# Reading a nanobody interface on a HIT domain protein

The target is a HIT domain-containing protein from an Actinomycetes bacterium: MLAREGEHVAKGDGFVAIRDINPQADVHLLVLPERHVDTFRDVSAFTPDESSRMLAFIADTARQAGLEDYRVIVNAGAGAGQTVFHLHWHILGWTGGDAPGMVGV

The starting binder is a nanobody: QVQLVESGGGLVQVGGSLRLSCVVSGSISSIGLIGWYRQAPGKRREMVADIFANGAANYAGSVKGRFTISRDNAKKTSYLQMNNVKPEDTGVYYCRLISGRKYWGQGTQVTVSS

Here is the predicted structure of the unmutated complex.
């Protein structure tokens, strides 16, 4: 389970943000819709308003964490590294130096 | 240019209470995630609690239910209310700020005596 009630660092408008339990950056957060959506391929079923709110929530979550530069990653499907089939976006920030070229998320 | 100053540390009896403060000063456009960390002699620095700008807070399991983190964004200050303290809570408590970069305070000593 990606989201437990006590682990939410932000919540609003149908989305939550949580910490990744195995961080791969100085700050590593996950943003996910509360409703079940398996993968990024399924975002075509979102309304335009829902899609806009999702992107805004991701950006706002990064801002609330104090990040200026950050990477946003989504893995679509097991072949691309998705291991939990509830749509989630990785927000990665490196506060002590430059971001690496590749990350294992 | 950015300084974090912790205060409020000291000697406290087991079961007692103590309130720590962290004041952020200097040229800073925004204050993001503020955290409290602690380090006991011979141990790694560990997260105790942190709080987002919107007030969302998280706690280490060892302090949940006993400690409360809060922040006053207008005063650029975070507070850590420590209740029902235990000997294991002894250590140097550090404030950490994420604002583009990571900033640390100098720390304040908390000593829990029986």
């Amino acid at each position: 389970m990606l989201a437990r009630e006590g682990e939410h660092v932000a919540k609003g408008d149908g989305f939550v943000a949580i910490r990744d339990i195995n961080p791969q950056a100085d700050v590593h957060l996950l943003v996910l819709p509360e409703r079940h959506v398996d993968t990024f391929r399924d975002v075509s079923a979102f309304t335009p308003d829902e899609s806009s709110r999702m992107l805004a929530f991701i950006a706002d979550t990064a801002r609330q964490a104090g990040l200026e530069d950050y990477r946003v990653i989504v893995n679509a499907g097991a072949g691309a590294g998705q291991t939990v089939f509830h749509l989630h976006w990785h927000i990665l920030g490196w506060t002590g130096g430059d971001a690496p070229g590749m990350v294992g998320v | 240019q950015v300084q974090l100053v912790e205060s409020g540390g000291g000697l406290v009896q087991v079961g007692g209470s103590l309130r720590l403060s962290c004041v952020v000063s200097g040229s800073i456009s925004s204050i993001g995630l503020i955290g409290w960390y602690r380090q006991a002699p011979g141990k790694r620095r560990e997260m105790v609690a942190d709080i987002f700008a919107n007030g969302a807070a998280n706690y280490a399991g060892s302090v949940k239910g006993r400690f409360t983190i809060s922040r006053d964004n207008a005063k650029k200050t975070s507070y850590l209310q420590m209740n029902n303290v235990k000997p294991e809570d002894t250590g140097v408590y550090y404030c950490r700020l994420i604002s583009g970069r990571k900033y640390w305070g100098q720390g304040t000593q908390v000593t829990v005596s029986s």

The site spans the target's strand residues Val9, Arg19 and Leu29, a helix ending in Gln64 and Ala65, and loops bearing Gly66 and Thr95. The nanobody's CDR2 covers the strands and Gln64, CDR1 meets Ala65, and CDR3 reaches the loops. Numbering is sequential along each chain, without an antibody scheme.

All structures and binding effects here come from computation, not experiment. Each variant is compared with the baseline, the best design so far, and every swap is in the binder.

## Either side of the helix end

What does p.Phe52Arg/p.Asn54Thr do in CDR2? It ranks far worse, with no reliably modelled complex. Phe52 rests against the target's Val9, Leu29, Gln64 and Ala65, while Asn54 hydrogen-bonds with Gln64. A charge may suit that largely nonpolar patch poorly, but the swaps' effects cannot be separated.

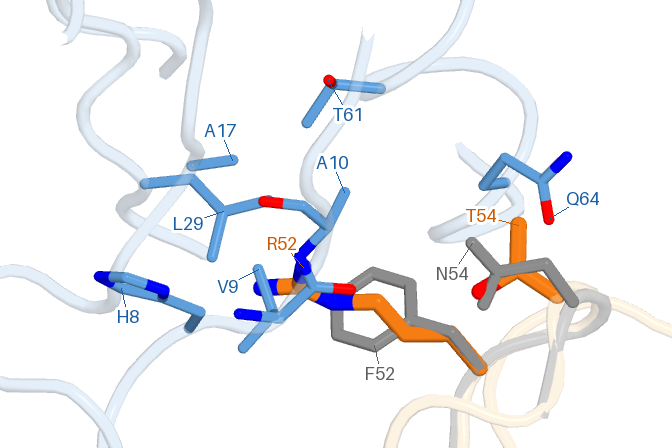
The p.Phe52Arg/p.Asn54Thr variant overlaid on the baseline pose, with old side chains gray, new ones orange and target residues, including Val9, Leu29 and Gln64, blue. Throughout, dashed lines are the polar contacts of just the one model drawn; the text goes by what most predictions agree on, which may be fewer bonds.

How does p.Ile98Pro fare in CDR3? It is predicted to be severely damaging. Ile98 nestles against the target's Gly66 and Thr95, whereas the proline version finds no convincing placement. Proline's ring restricts the backbone and may distort the loop.

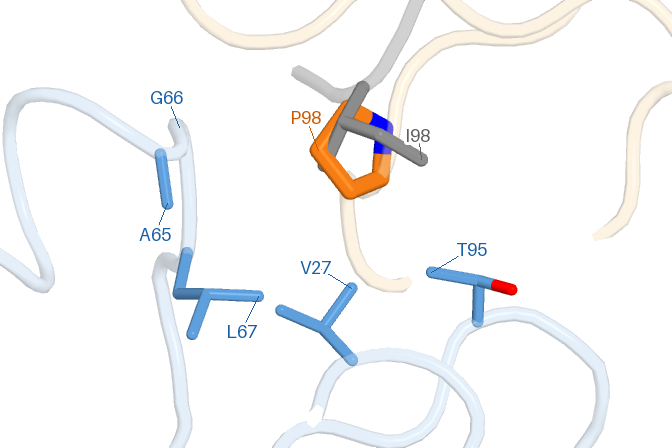
The p.Ile98Pro swap beside target Gly66 and Thr95.

## Facing Gln64 and Ala65

What comes of p.Leu33Ile in CDR1? It outperforms the baseline in silico and replaces it. Ile33 keeps leucine's contact and backbone hydrogen bond with target Ala65, and also reaches Val27, perhaps because its branching fits this nonpolar spot better.

CDR2 adjusts too. Phe52 leaves the target's Gln64 and Ala65 for Arg19, which binder Asn58 now meets as well, and Asn54 trades its hydrogen bond with Gln64 for one to the Val9 backbone.

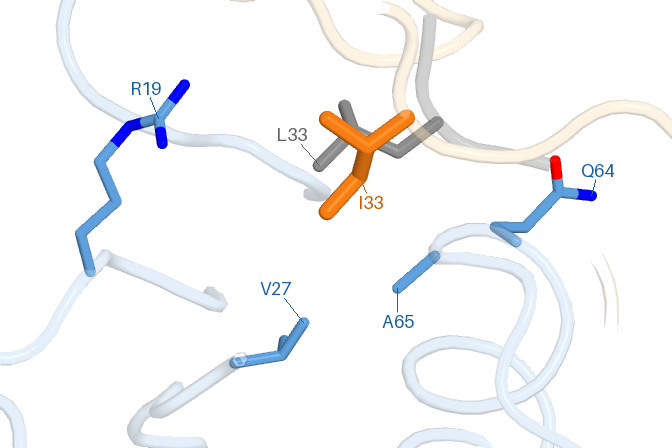
The p.Leu33Ile swap with target Val27 and Ala65.

And p.Ala53Ile, in CDR2? It is predicted to be tolerated, with no real gain, so alanine stays. Ala53 only grazes target Gln64, while isoleucine leans fully against it. Extra hydrocarbon beside a polar residue apparently earns little.

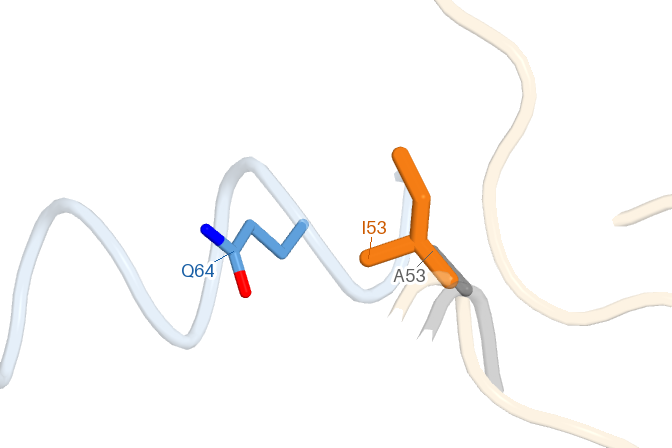
The p.Ala53Ile swap next to target Gln64.

What happens with p.Gly32Val in CDR1? Predicted affinity is much lower, and the model cannot settle on a binding mode. Gly32 skims the target's Gln64, Ala65 and Gly66. There may be no room for a side chain, or the loop may need glycine's flexibility.

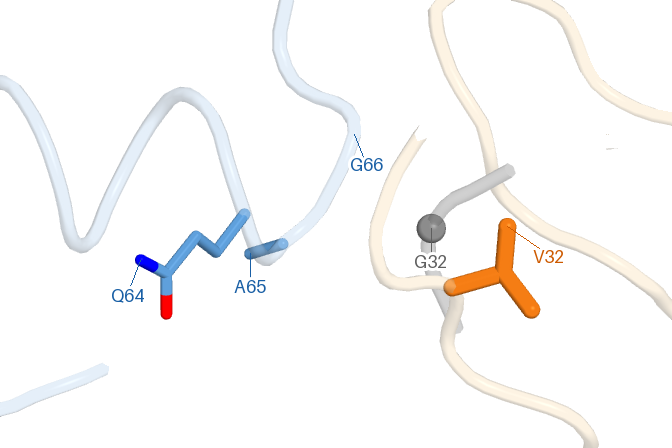
The p.Gly32Val swap near target Gln64, Ala65 and Gly66.

## The Gly66 loop and its neighbours

Where does p.Phe52Leu/p.Ser99Thr land? It ranks about level, and the baseline stands. Leu52 keeps the target's Val9 and Arg19 but exchanges Leu29 for Ala65. In CDR3, Ser99 brushes target Gly66 and Glu68, and Thr99 brushes Gly66 and Leu67.

The nanobody also repositions. Ile33 gains contact with Gly66 and Leu67 but cedes its Ala65 backbone bond to Ala53, while Ile98 and Gly100 let go of Gly66. Gains and losses seem to cancel.

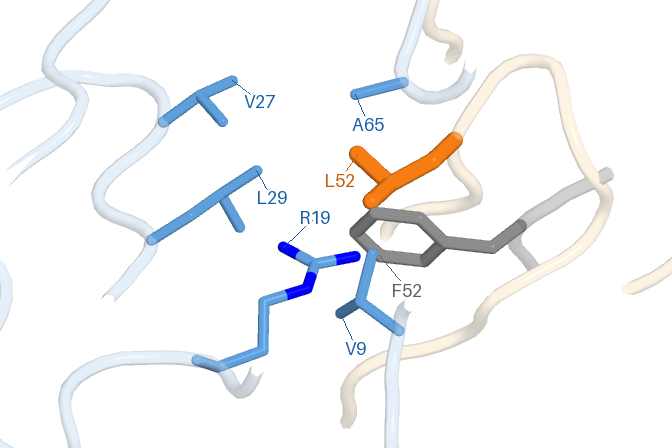
The p.Phe52Leu swap among target Val9, Arg19, Leu29 and Ala65.

What about p.Ser99Thr alone? It underperforms badly in silico, yielding no trustworthy complex. Serine's faint contacts do not explain this. Since threonine is tolerated alongside Leu52, its extra methyl group may fit only when the nanobody sits differently.

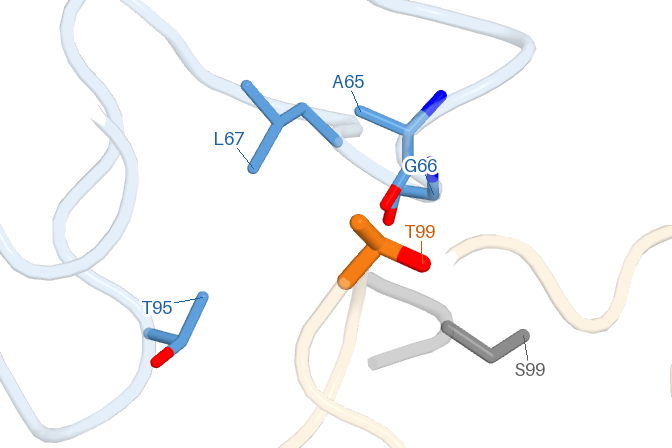
The p.Ser99Thr variant overlaid on the baseline pose, near target Gly66 and Leu67.

How does p.Ile98Leu compare? It ranks far below the baseline, and its placement is uncertain. Leucine matches isoleucine in size and greasiness but branches farther from the backbone. The fit against target Gly66 and Thr95 therefore seems to depend on shape.

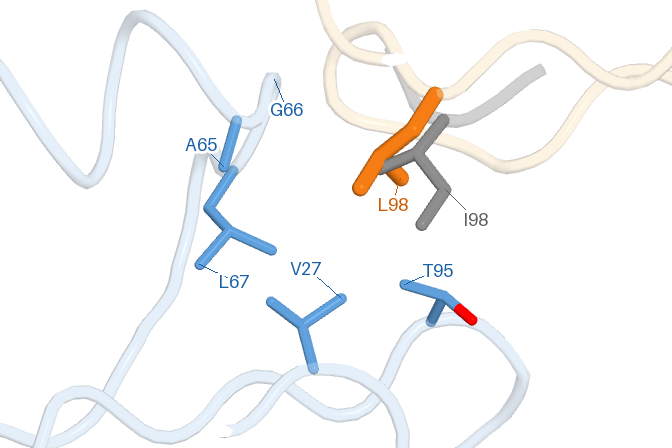
The p.Ile98Leu swap with target Gly66, Leu67 and Thr95.

And p.Ile98Glu at the same position? Predicted affinity falls steeply, again without a credible arrangement. Glutamate brings a charge to where isoleucine makes nonpolar contact with target Gly66 and Thr95. Like proline and leucine, it also lacks isoleucine's early branch, which may be the common problem.

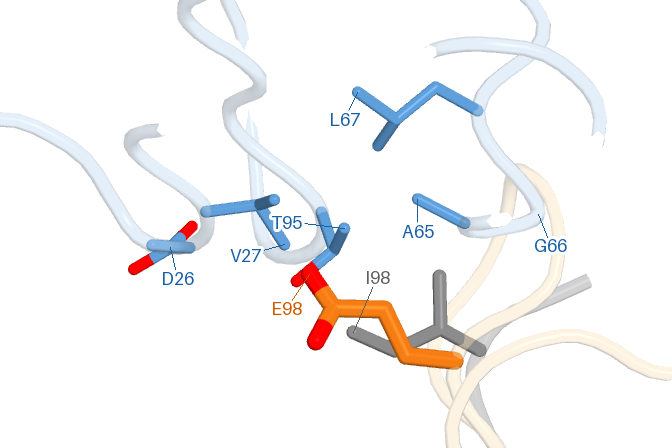
The p.Ile98Glu variant overlaid on the baseline pose, near target Asp26, Gly66 and Thr95.

What is the effect of p.Gly32Phe/p.Phe52Tyr? The pair is predicted to be very damaging, and no dependable complex emerges. One swap puts a ring where glycine skirts the target's helix end, and the other adds a hydroxyl near target Val9, Arg19 and Leu29. The valine result makes position 32 a suspect, though this variant cannot confirm it.

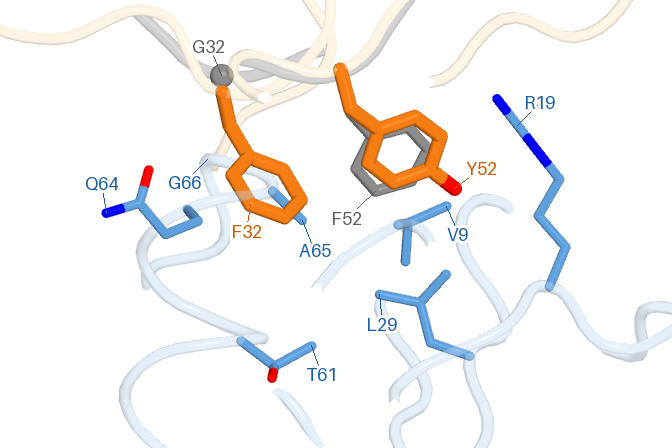
The p.Gly32Phe/p.Phe52Tyr variant overlaid on the baseline pose, with target Val9, Leu29, Gln64 and Ala65.

What does p.Gly100Ser do in CDR3? It ranks much worse, leaving the binding mode unresolved. Gly100 forms a backbone-to-backbone hydrogen bond with target Gly66. That close approach may require glycine's small size or the backbone angles it allows.

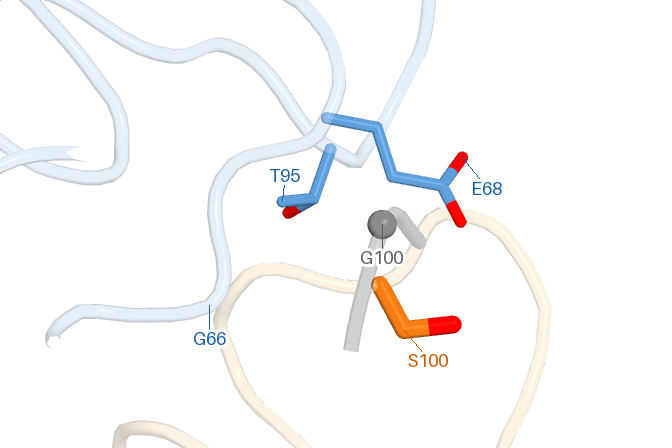
The p.Gly100Ser swap near target Gly66, Glu68 and Thr95.

## Across Glu7, Val9 and Arg19

How does p.Asn58Phe play out in CDR2? Predicted affinity is much higher, making this the new baseline. Asparagine touches only target Arg19, while phenylalanine spreads across Glu7, Val9 and Arg19. The ring plausibly buries valine along with the nonpolar stems of the charged residues.

Elsewhere, Phe52 regains target Ala65, and Ala53 closes on Gln64 with a backbone hydrogen bond. The gain comes despite Ile33 leaving Val27 and binder Asp50 losing its salt bridge to Arg19.

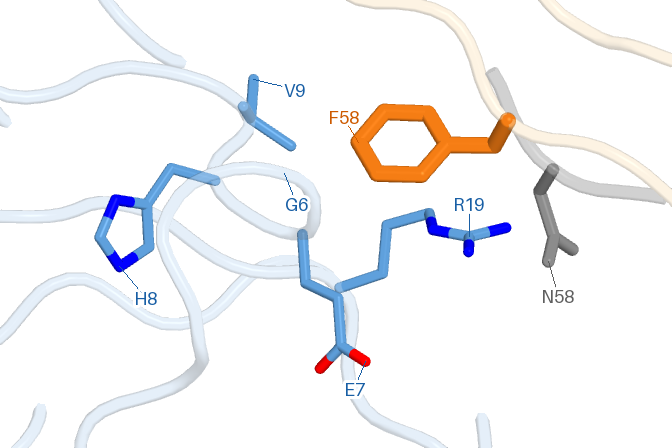
The p.Asn58Phe swap with target Glu7, Val9 and Arg19.

What follows from p.Phe58Tyr? It underperforms by a wide margin in silico. Tyrosine keeps target Arg19 but loses Glu7 and Val9, suggesting that its hydroxyl stops the ring from seating. Ala53's backbone bond with Gln64 goes too. The binder's Asp50 salt bridge returns without rescuing the variant.

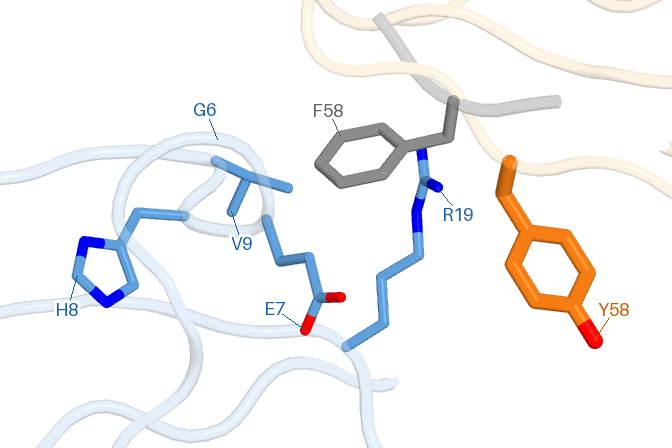
The p.Phe58Tyr swap beside target Glu7, Val9 and Arg19.

## From the strands to the loops

What does p.Phe52Tyr/p.Lys102Arg bring? It is predicted to be advantageous and becomes the baseline. Tyr52 holds the target's Val9, Leu29 and Ala65 but drops Gln64. In CDR3, Arg102 keeps lysine's contact and backbone bond with target Thr95, and adds a salt bridge to Asp26.

Arginine's broad charged tip suits a carboxylate, but neither swap is tested alone, so the credit stays with the pair. Tyrosine is evidently acceptable at 52 in this setting.

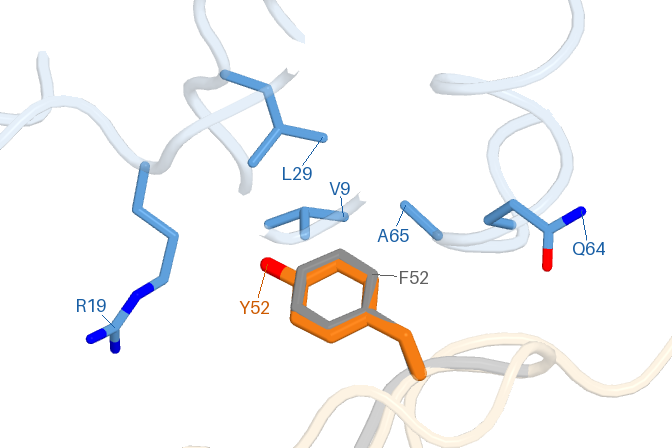
The p.Phe52Tyr swap with target Val9, Leu29, Gln64 and Ala65.

What results from p.Gly32Asn/p.Gly100Arg? It ranks far worse, and the model finds no reliable fit. Gly32 lies by the target's helix end, and Gly100 bonds with target Gly66. Both have already resisted smaller replacements, so either swap could be responsible.

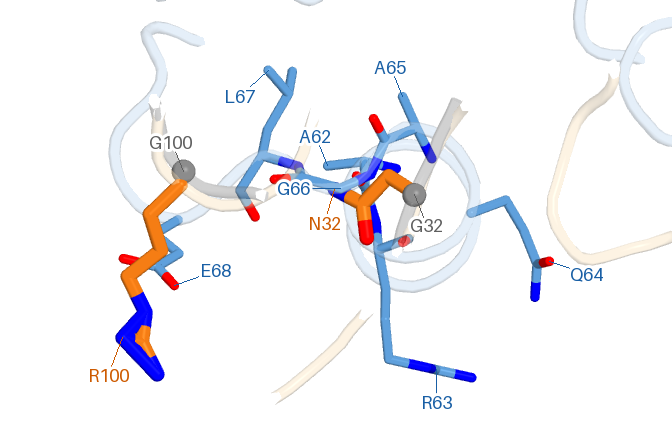
The p.Gly32Asn/p.Gly100Arg variant overlaid on the baseline pose, along target Gln64 to Glu68.

And p.Gly100Ala? Predicted affinity is much lower. The backbone bond at 100 moves from target Gly66 to Gly96. Ile33 loses its bond with Ala65, and Ala53 switches from Gln64 to Ala65. New contacts from Ile33 to target Val27 and Tyr52 to Arg19 do not compensate. Even a methyl group seems enough to upset the backbone pairing.

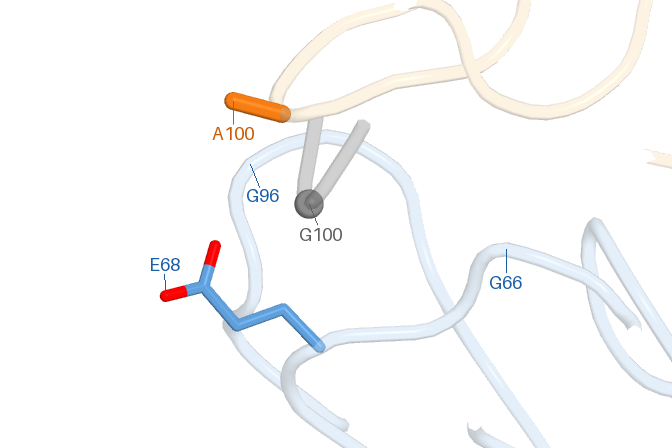
The p.Gly100Ala swap near target Gly66, Glu68 and Gly96.

## The whole interface

The best design carries p.Leu33Ile/p.Phe52Tyr/p.Asn58Phe/p.Lys102Arg and ranks far above the start, with a confidently predicted interface: QVQLVESGGGLVQVGGSLRLSCVVSGSISSIGIIGWYRQAPGKRREMVADIYANGAAFYAGSVKGRFTISRDNAKKTSYLQMNNVKPEDTGVYYCRLISGRRYWGQGTQVTVSS

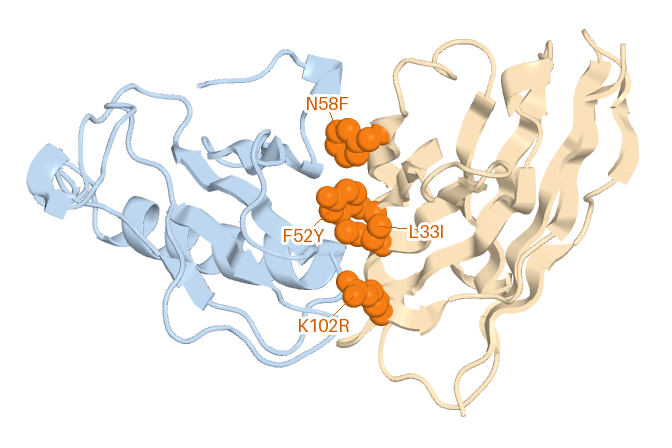
The final complex, with the target pale blue, the binder pale orange and side chains that differ from the start as orange spheres.

The predictions favor ring coverage of the target's strands: phenylalanine at binder position 58 over Glu7, Val9 and Arg19, and an aromatic at 52 over Val9 and Leu29, where leucine is also tolerated in combination. That coverage appears to matter more than a salt bridge to Arg19.

Along target Gln64, Ala65 and Gly66, they favor backbone hydrogen bonds from binder Ala53, Ile33 and Gly100. Isoleucine is preferred at 33 and 98, and glycine at 32 and 100. At the edges, binder Arg102 pairs with target Asp26 and Thr95, Asn54 with Val9 and Gln64, and Ser29 with Glu68, though their individual worth is untested.

The swaps to avoid, by these predictions, are side chains at either glycine, replacements for Ile98, tyrosine at 58, threonine at 99 on its own, and the pairing of Arg52 with Thr54.